Side-chain changes in a nanobody against an SRPBCC protein

The target, an SRPBCC domain-containing protein from Cytophagales: MASIKRVFQLELSPDEVFHKFINELGIWWPREYSWSQEKLQNINIEARKNGLCTETGPHGFRSDWGRVTEIDIPHSIVFKWQISPQRVPEPDPSKASTVSIQIEEGKSGSTNLFFEHRDFENHGEGAEEYMQAMDSEMGWDYILALFLKYATK

The starting nanobody: QVQLQESGGGLVQPGGSLRLSCAASGRTSSTDDMSWFRQAPGKEREFVAVAFGGGGRTFYADSVQGRFTVSRDDAKNTVYLQMNSLKPEDTAVYYCAIAKSGFGPPLPDYWGQGTQVTVSA

Structure prediction before any mutation:
């Protein structure tokens, strides 16, 4: 199964790009793309190996949507995307897809960010439709456009 | 278990307008995302517009931005698509869809039967 790949060039240092993308995820992530919607309290990635990717909401709501498997700040982070095609948390990491962010210095003080979402076949039934939804203008194109707007303002 | 019924399709001249409705019945929630997709002959189904749940925002495909308006009436469990400045390229079967809220973009759980929109000179 093919992977989703996107490349961006930013007028920020690698440390700034990593921080805005990962540490400030909850500032720019679309609330519409959360279980808690308008009542969302936070979306977070613990930026460490085995760190949890979580959503918190009202009344003590907490849901883990992934886990960091590799990290080398500010150059890379890899985490499991543990959300099934039915949009529910998937605790079995063998049924998860993989998101990879690679960050390197580009020309003239710019920074290149390489985004990849792969291994959709691990999700099982519905995986192809899931990848197509993520690889669309409503999917990662929408989400990453919000990041770019945030990072370049 | 949700049932969706689209209505309002028809034949219209270029530049004209149509208003589609989609009534939902069964177990629905105001936090569900209600969306419109379309499928032209020989093409894959494509996203048109979404009215996010929870008093949320709307989002449109680039091809319809500024011409189409999606809205919802949660009291009636109904989503609408106002289509203005219609073009022959808008000719398709239009489907209503509902997705439960979740982390990531909506992936529809339920689909309607579709309503035909034909834009011809």

The site spans target loops around Tyr33, Arg87 and Met138, with nearby helix and strand residues. The nanobody meets it mainly through its CDR2 and CDR3 loops. Numbering is sequential along each chain, not by an antibody scheme.

All structures and binding outcomes here are computed, and none has been measured. Each variant puts substitutions into the template, the best nanobody so far, and is compared with it.

What does Arg57Ser + Phe103Arg do? In CDR2, Arg57 forms a salt bridge with target Glu32. In CDR3, Phe103 sits in a target pocket lined by Trp29, Trp35, Ile43, Trp65, Trp81 and Ile83.

Prediction: Binding is about unchanged, and the template stays. Ser57 only grazes Glu32, while Arg103 keeps much of the pocket contact and pairs with target Glu55. The new salt bridge may offset the lost one.

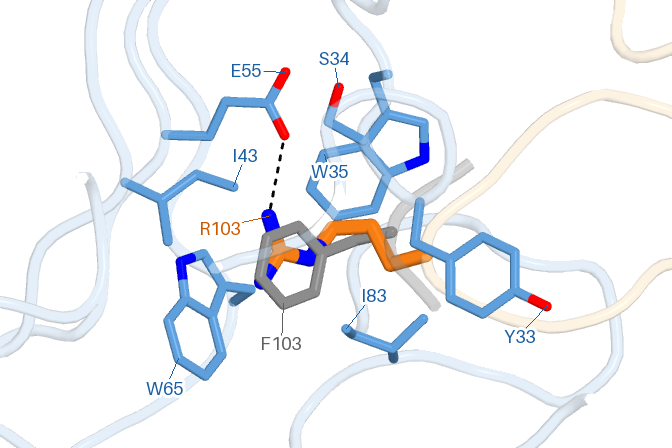
Phe103Arg near target Trp35, Glu55 and Trp65, with the old side chain gray, the new one orange and target residues blue. Each close-up shows one of several predicted models, with close polar atoms joined by dashes; the text counts only contacts that most of the models share.

How does Phe103Leu + Leu107Ala fare? Phe103 occupies the pocket, and Leu107, also in CDR3, touches target Pro85, Arg87 and Tyr130.

Prediction: The effect is neutral, so neither is kept. Leu103 reaches the same pocket residues, suggesting that an aliphatic side chain can serve here. Ala107 retains only Arg87.

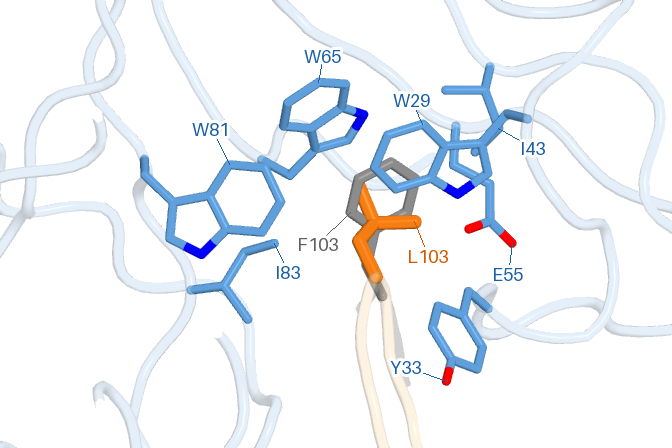
Phe103Leu among target Trp29, Ile43, Trp65 and Trp81.

What about Gly53Gln + Gly104Thr? Gly53 in CDR2 brushes target Gln37. Gly104 in CDR3 hydrogen-bonds through its backbone to target Tyr33 and Arg87.

Prediction: The pair strongly destabilizes the complex and is dropped. No reliable binding geometry emerges. Either position may need glycine's small size or backbone freedom.

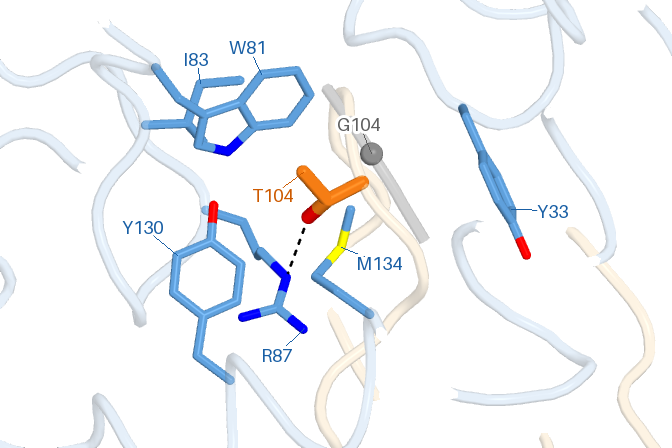
Gly104Thr near target Tyr33, Arg87 and Met134.

What follows from Ala99Arg + Leu107Val? Ala99 in CDR3 has no steady partner, while Leu107 rests against target Pro85, Arg87 and Tyr130.

Prediction: This variant binds more tightly and becomes the template. Arg99 lies against target Tyr33 and Arg87, despite sharing the latter's charge. Val107 touches target Glu129 and makes a backbone hydrogen bond to Arg87. The loop seems to resettle, losing backbone bonds to target Tyr33 and Ser34, while binder Phe52 gains target Tyr142. The added contact may explain the gain, but neither substitution is isolated.

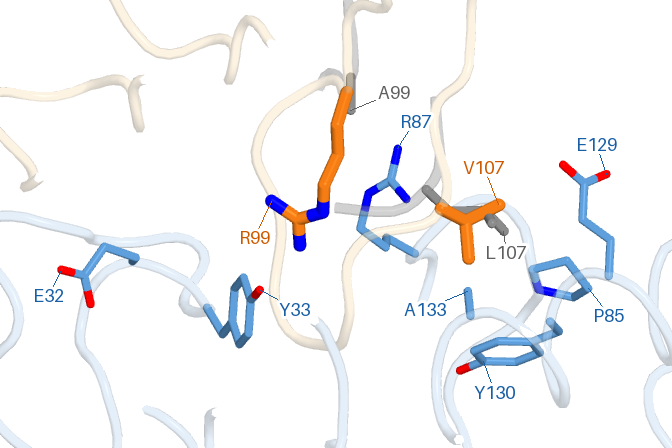
Ala99Arg and Leu107Val with target Tyr33, Arg87 and Glu129.

What happens with Phe52Val? This CDR2 ring contacts target Glu32, Tyr33, Met138 and Tyr142.

Prediction: Binding is far weaker, and Phe52 stays. The nanobody has no dependable placement. Short, branched valine probably cannot span the two target segments that the ring connects.

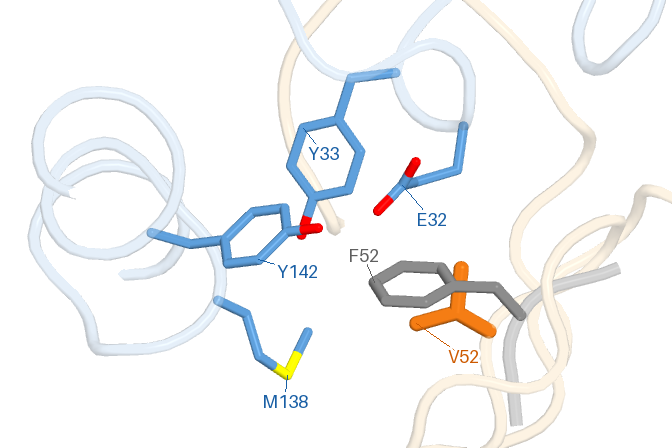
Phe52Val beside target Glu32, Tyr33, Met138 and Tyr142.

Where does Thr31Gly + Val107Leu lead? Thr31 in CDR1 has a backbone hydrogen bond to target Gln37. Val107 bonds to target Arg87 and touches Glu129.

Prediction: The effect is positive, and both carry forward. Gly31 keeps the bond, which needs no side chain. The restored Leu107 keeps valine's contacts and adds target Ala133. Its longer reach may suit the resettled loop, though glycine could also contribute.

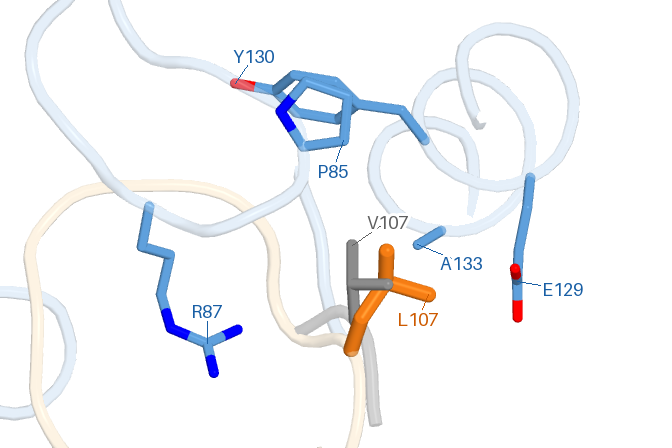
Val107Leu near target Arg87, Glu129 and Ala133.

How about Arg99Phe + Asp109Ser? Arg99 touches target Tyr33 and Arg87, and Asp109 in CDR3 forms a salt bridge with that same Arg87.

Prediction: The variant binds more weakly and is set aside. Phe99 contacts target Met138 instead, binder Phe52 and Phe59 lose that methionine, and Ser109 has no lasting partner. Both the lost salt bridge and the rearranged packing could be responsible.

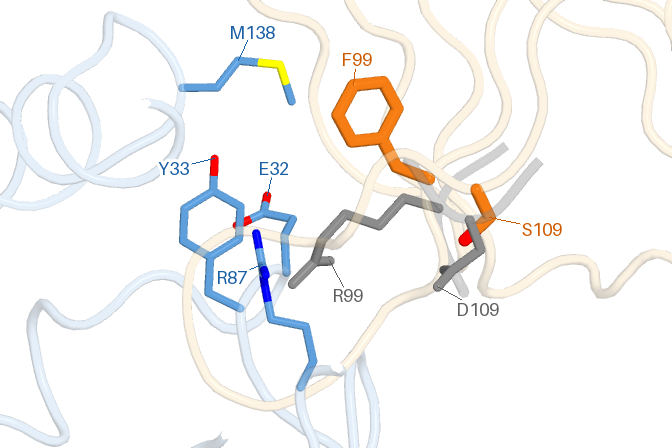
Arg99Phe and Asp109Ser with target Tyr33, Arg87 and Met138.

What comes of Ser101Arg + Phe103Lys? Ser101 in CDR3 touches target Gln37, and Phe103 sits among the pocket's tryptophans.

Prediction: The effect is strongly negative, leaving the template in place. No arrangement can be trusted. Burying lysine may be costly, but arginine was tolerated at 103 earlier, so charge alone is a poor explanation, and Arg101 may matter too.

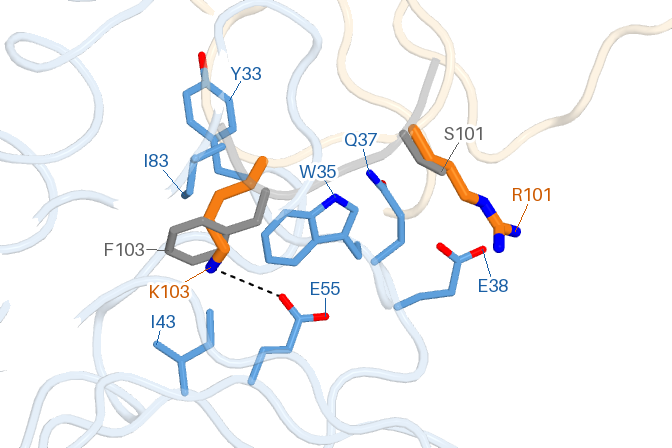
Ser101Arg and Phe103Lys near target Trp35, Gln37 and Glu55.

What does Phe52Leu + Arg99His change? Phe52 links target Glu32 and Tyr33 with Met138 and Tyr142, while Arg99 meets Tyr33 and Arg87.

Prediction: The complex is much less stable, and both are discarded. Its geometry is uncertain. As with valine, losing the flat ring at 52 is a plausible cause, although the shorter His99 may share the blame.

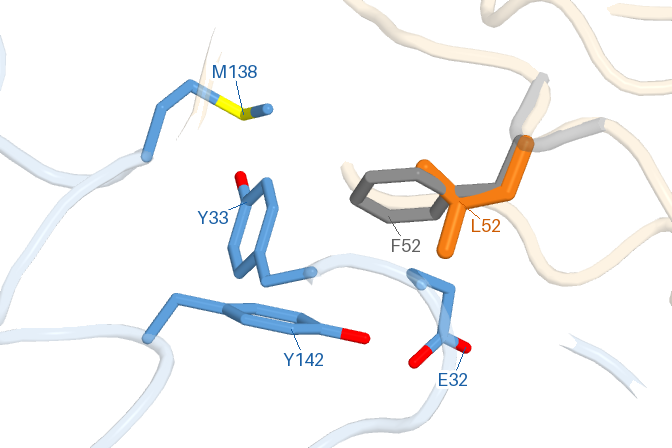
Phe52Leu laid onto the template's pose, with target Glu32, Tyr33, Met138 and Tyr142.

How does Gly102Lys + Pro106Glu play out? In CDR3, Gly102 skims target Tyr33, Ser34, Trp35 and Arg87. Pro106 nestles against target Tyr33, Ala133 and Met138.

Prediction: A large loss of binding rules this variant out. Lys102 makes only glancing contacts, and Glu106 trades proline's partners for Arg87. Binder Arg99 also loses Tyr33. Giving up a compact nonpolar ring probably hurts, and lysine may strain the loop.

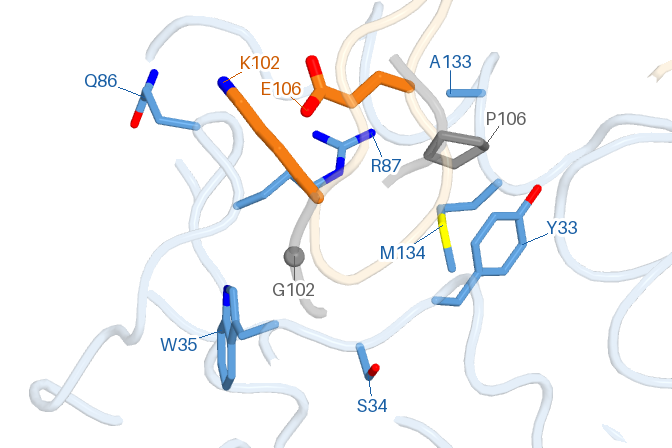
Gly102Lys and Pro106Glu near target Tyr33, Ser34, Arg87 and Ala133.

What is the effect of Pro105Ala? In this template, Pro105 in CDR3 touches target Pro85, Arg87 and Tyr130, with a backbone hydrogen bond to Arg87.

Prediction: It stabilizes the complex, giving a new template. Ala105 keeps Pro85, Tyr130 and the hydrogen bond. Binder Gly102 and Gly104 regain their backbone bonds to target Ser34 and Tyr33, respectively, and Pro106 adds target Met134. Removing proline's constraint probably lets the loop align with the target backbone.

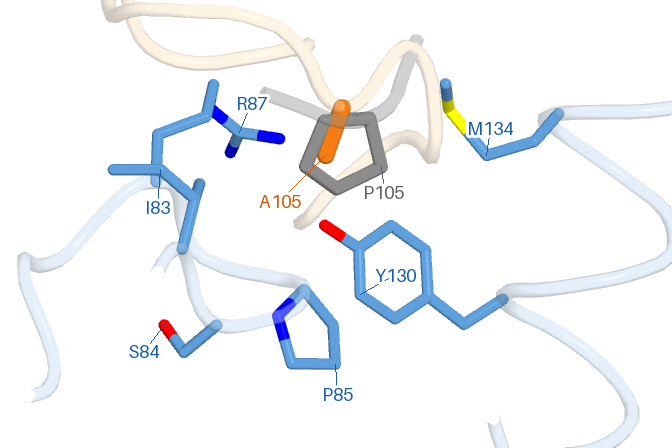
Pro105Ala beside target Pro85, Arg87 and Tyr130.

What results from Gly53Arg + Phe103Leu? Gly53 lies at the fringe of target Gln37, and Phe103 is in the pocket.

Prediction: This pair binds far more weakly and is not kept. No convincing complex forms. Leu103 was tolerated in an earlier template, and both variants that replace Gly53 fare badly, so crowding at 53 is the likelier cause, though unproven.

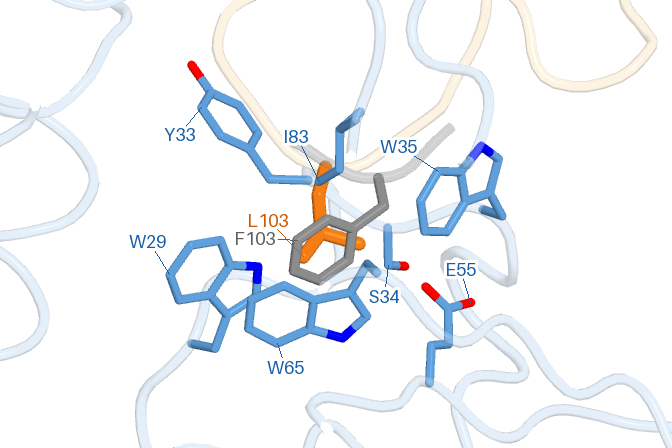
Phe103Leu with target Trp29, Trp35, Trp65 and Ile83.

And Gly102Asn + Asp109Gln? Gly102 bonds backbone to backbone with target Ser34, and Asp109 pairs with target Arg87.

Prediction: The effect is heavily negative, so the template stands. The binding mode is unresolved. Neutral glutamine cannot form the salt bridge, and asparagine may distort the turn, but their shares cannot be separated.

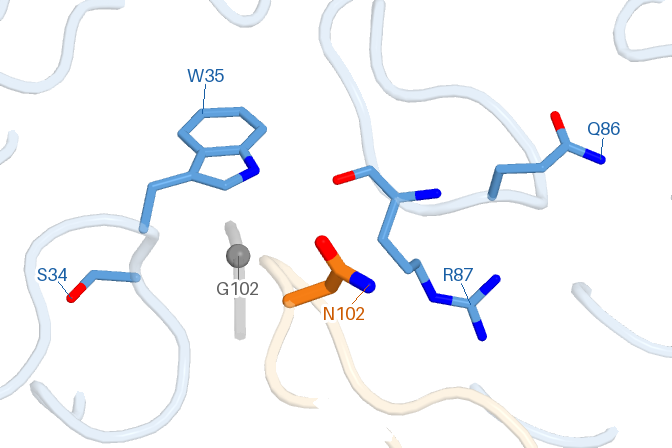
Gly102Asn near target Ser34, Trp35 and Arg87.

What does Phe103Tyr do? It adds a hydroxyl to the ring that contacts target Trp29, Trp35, Ile43, Trp65 and Trp81.

Prediction: Binding weakens greatly, and Phe103 remains. Tyr103 hydrogen-bonds to target Glu55 but loses Trp65. Elsewhere, binder Arg99 loses Tyr33, and the backbone bonds from binder Asp62 to Glu137 and Lys100 to Arg87 disappear. Unlike flexible arginine, the rigid, lengthened ring may be unable to reach Glu55 without shifting the nanobody.

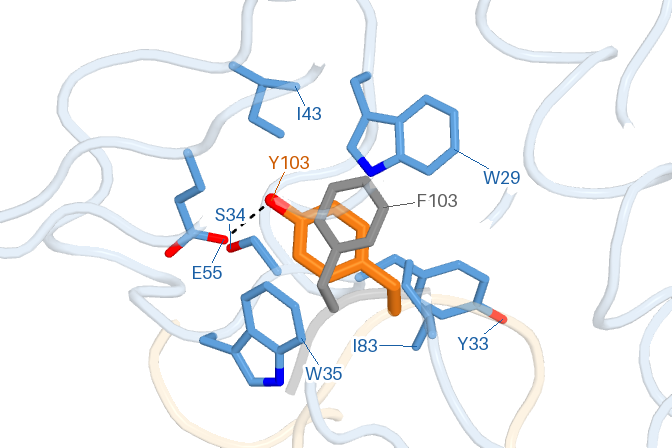
Phe103Tyr near target Trp29, Trp35, Ile43 and Glu55.

How does Phe52Met + Pro106Thr fare? Both original residues touch target Tyr33 and Met138. Phe52 also meets Glu32 and Tyr142, and Pro106 meets Ala133 and Met134.

Prediction: The complex is sharply destabilized, and neither is adopted. No reliable placement is found. Removing both rings probably loosens the packing around Tyr33 and Met138.

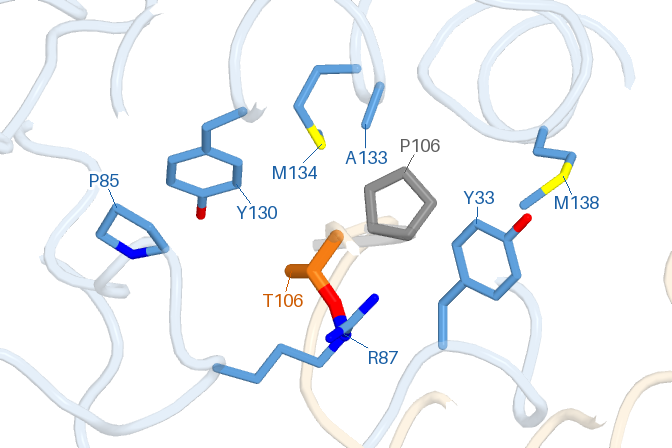
Pro106Thr near target Tyr33, Ala133, Met134 and Met138.

The best design overall carries Thr31Gly + Ala99Arg + Pro105Ala. It has a confidently modelled interface and is predicted to bind far more tightly than the start.

Its sequence: QVQLQESGGGLVQPGGSLRLSCAASGRTSSGDDMSWFRQAPGKEREFVAVAFGGGGRTFYADSVQGRFTVSRDDAKNTVYLQMNSLKPEDTAVYYCAIRKSGFGAPLPDYWGQGTQVTVSA

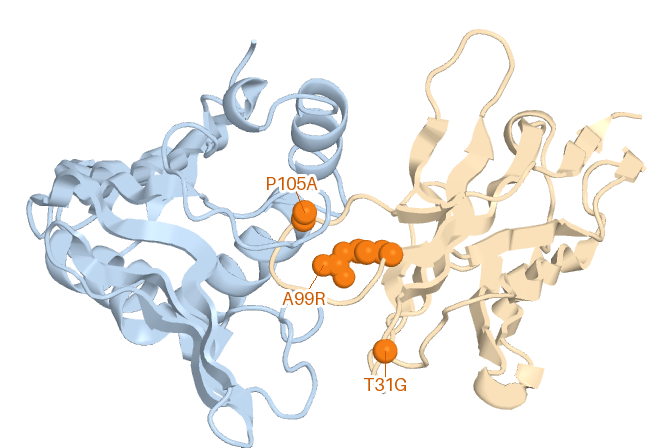
The final complex, with the target pale blue, the nanobody pale orange and side chains that differ from the start as orange spheres.

Against this target, the predictions favor nonpolar rings around its Tyr33, Met138 and Tyr142, supplied by binder Phe52 and Pro106 with support from Phe47 and Phe59. The tryptophan-lined pocket suits Phe103, although leucine and arginine are tolerated in early paired variants. Around target Arg87, the favored arrangement has Asp109 for a salt bridge, the long Arg99 reaching across to Tyr33, and Leu107 extending to the helix at Ala133.

The predictions also favor a CDR3 backbone free to bond with target Tyr33 and Ser34, with glycine at 102 and 104 and alanine at 105. The clearest things to avoid are valine at 52 and tyrosine at 103, each a large predicted loss alone. On the weaker evidence of paired substitutions, avoid adding side chains at 53, 102 or 104, replacing Pro106 with a polar residue, or removing the charge at 109.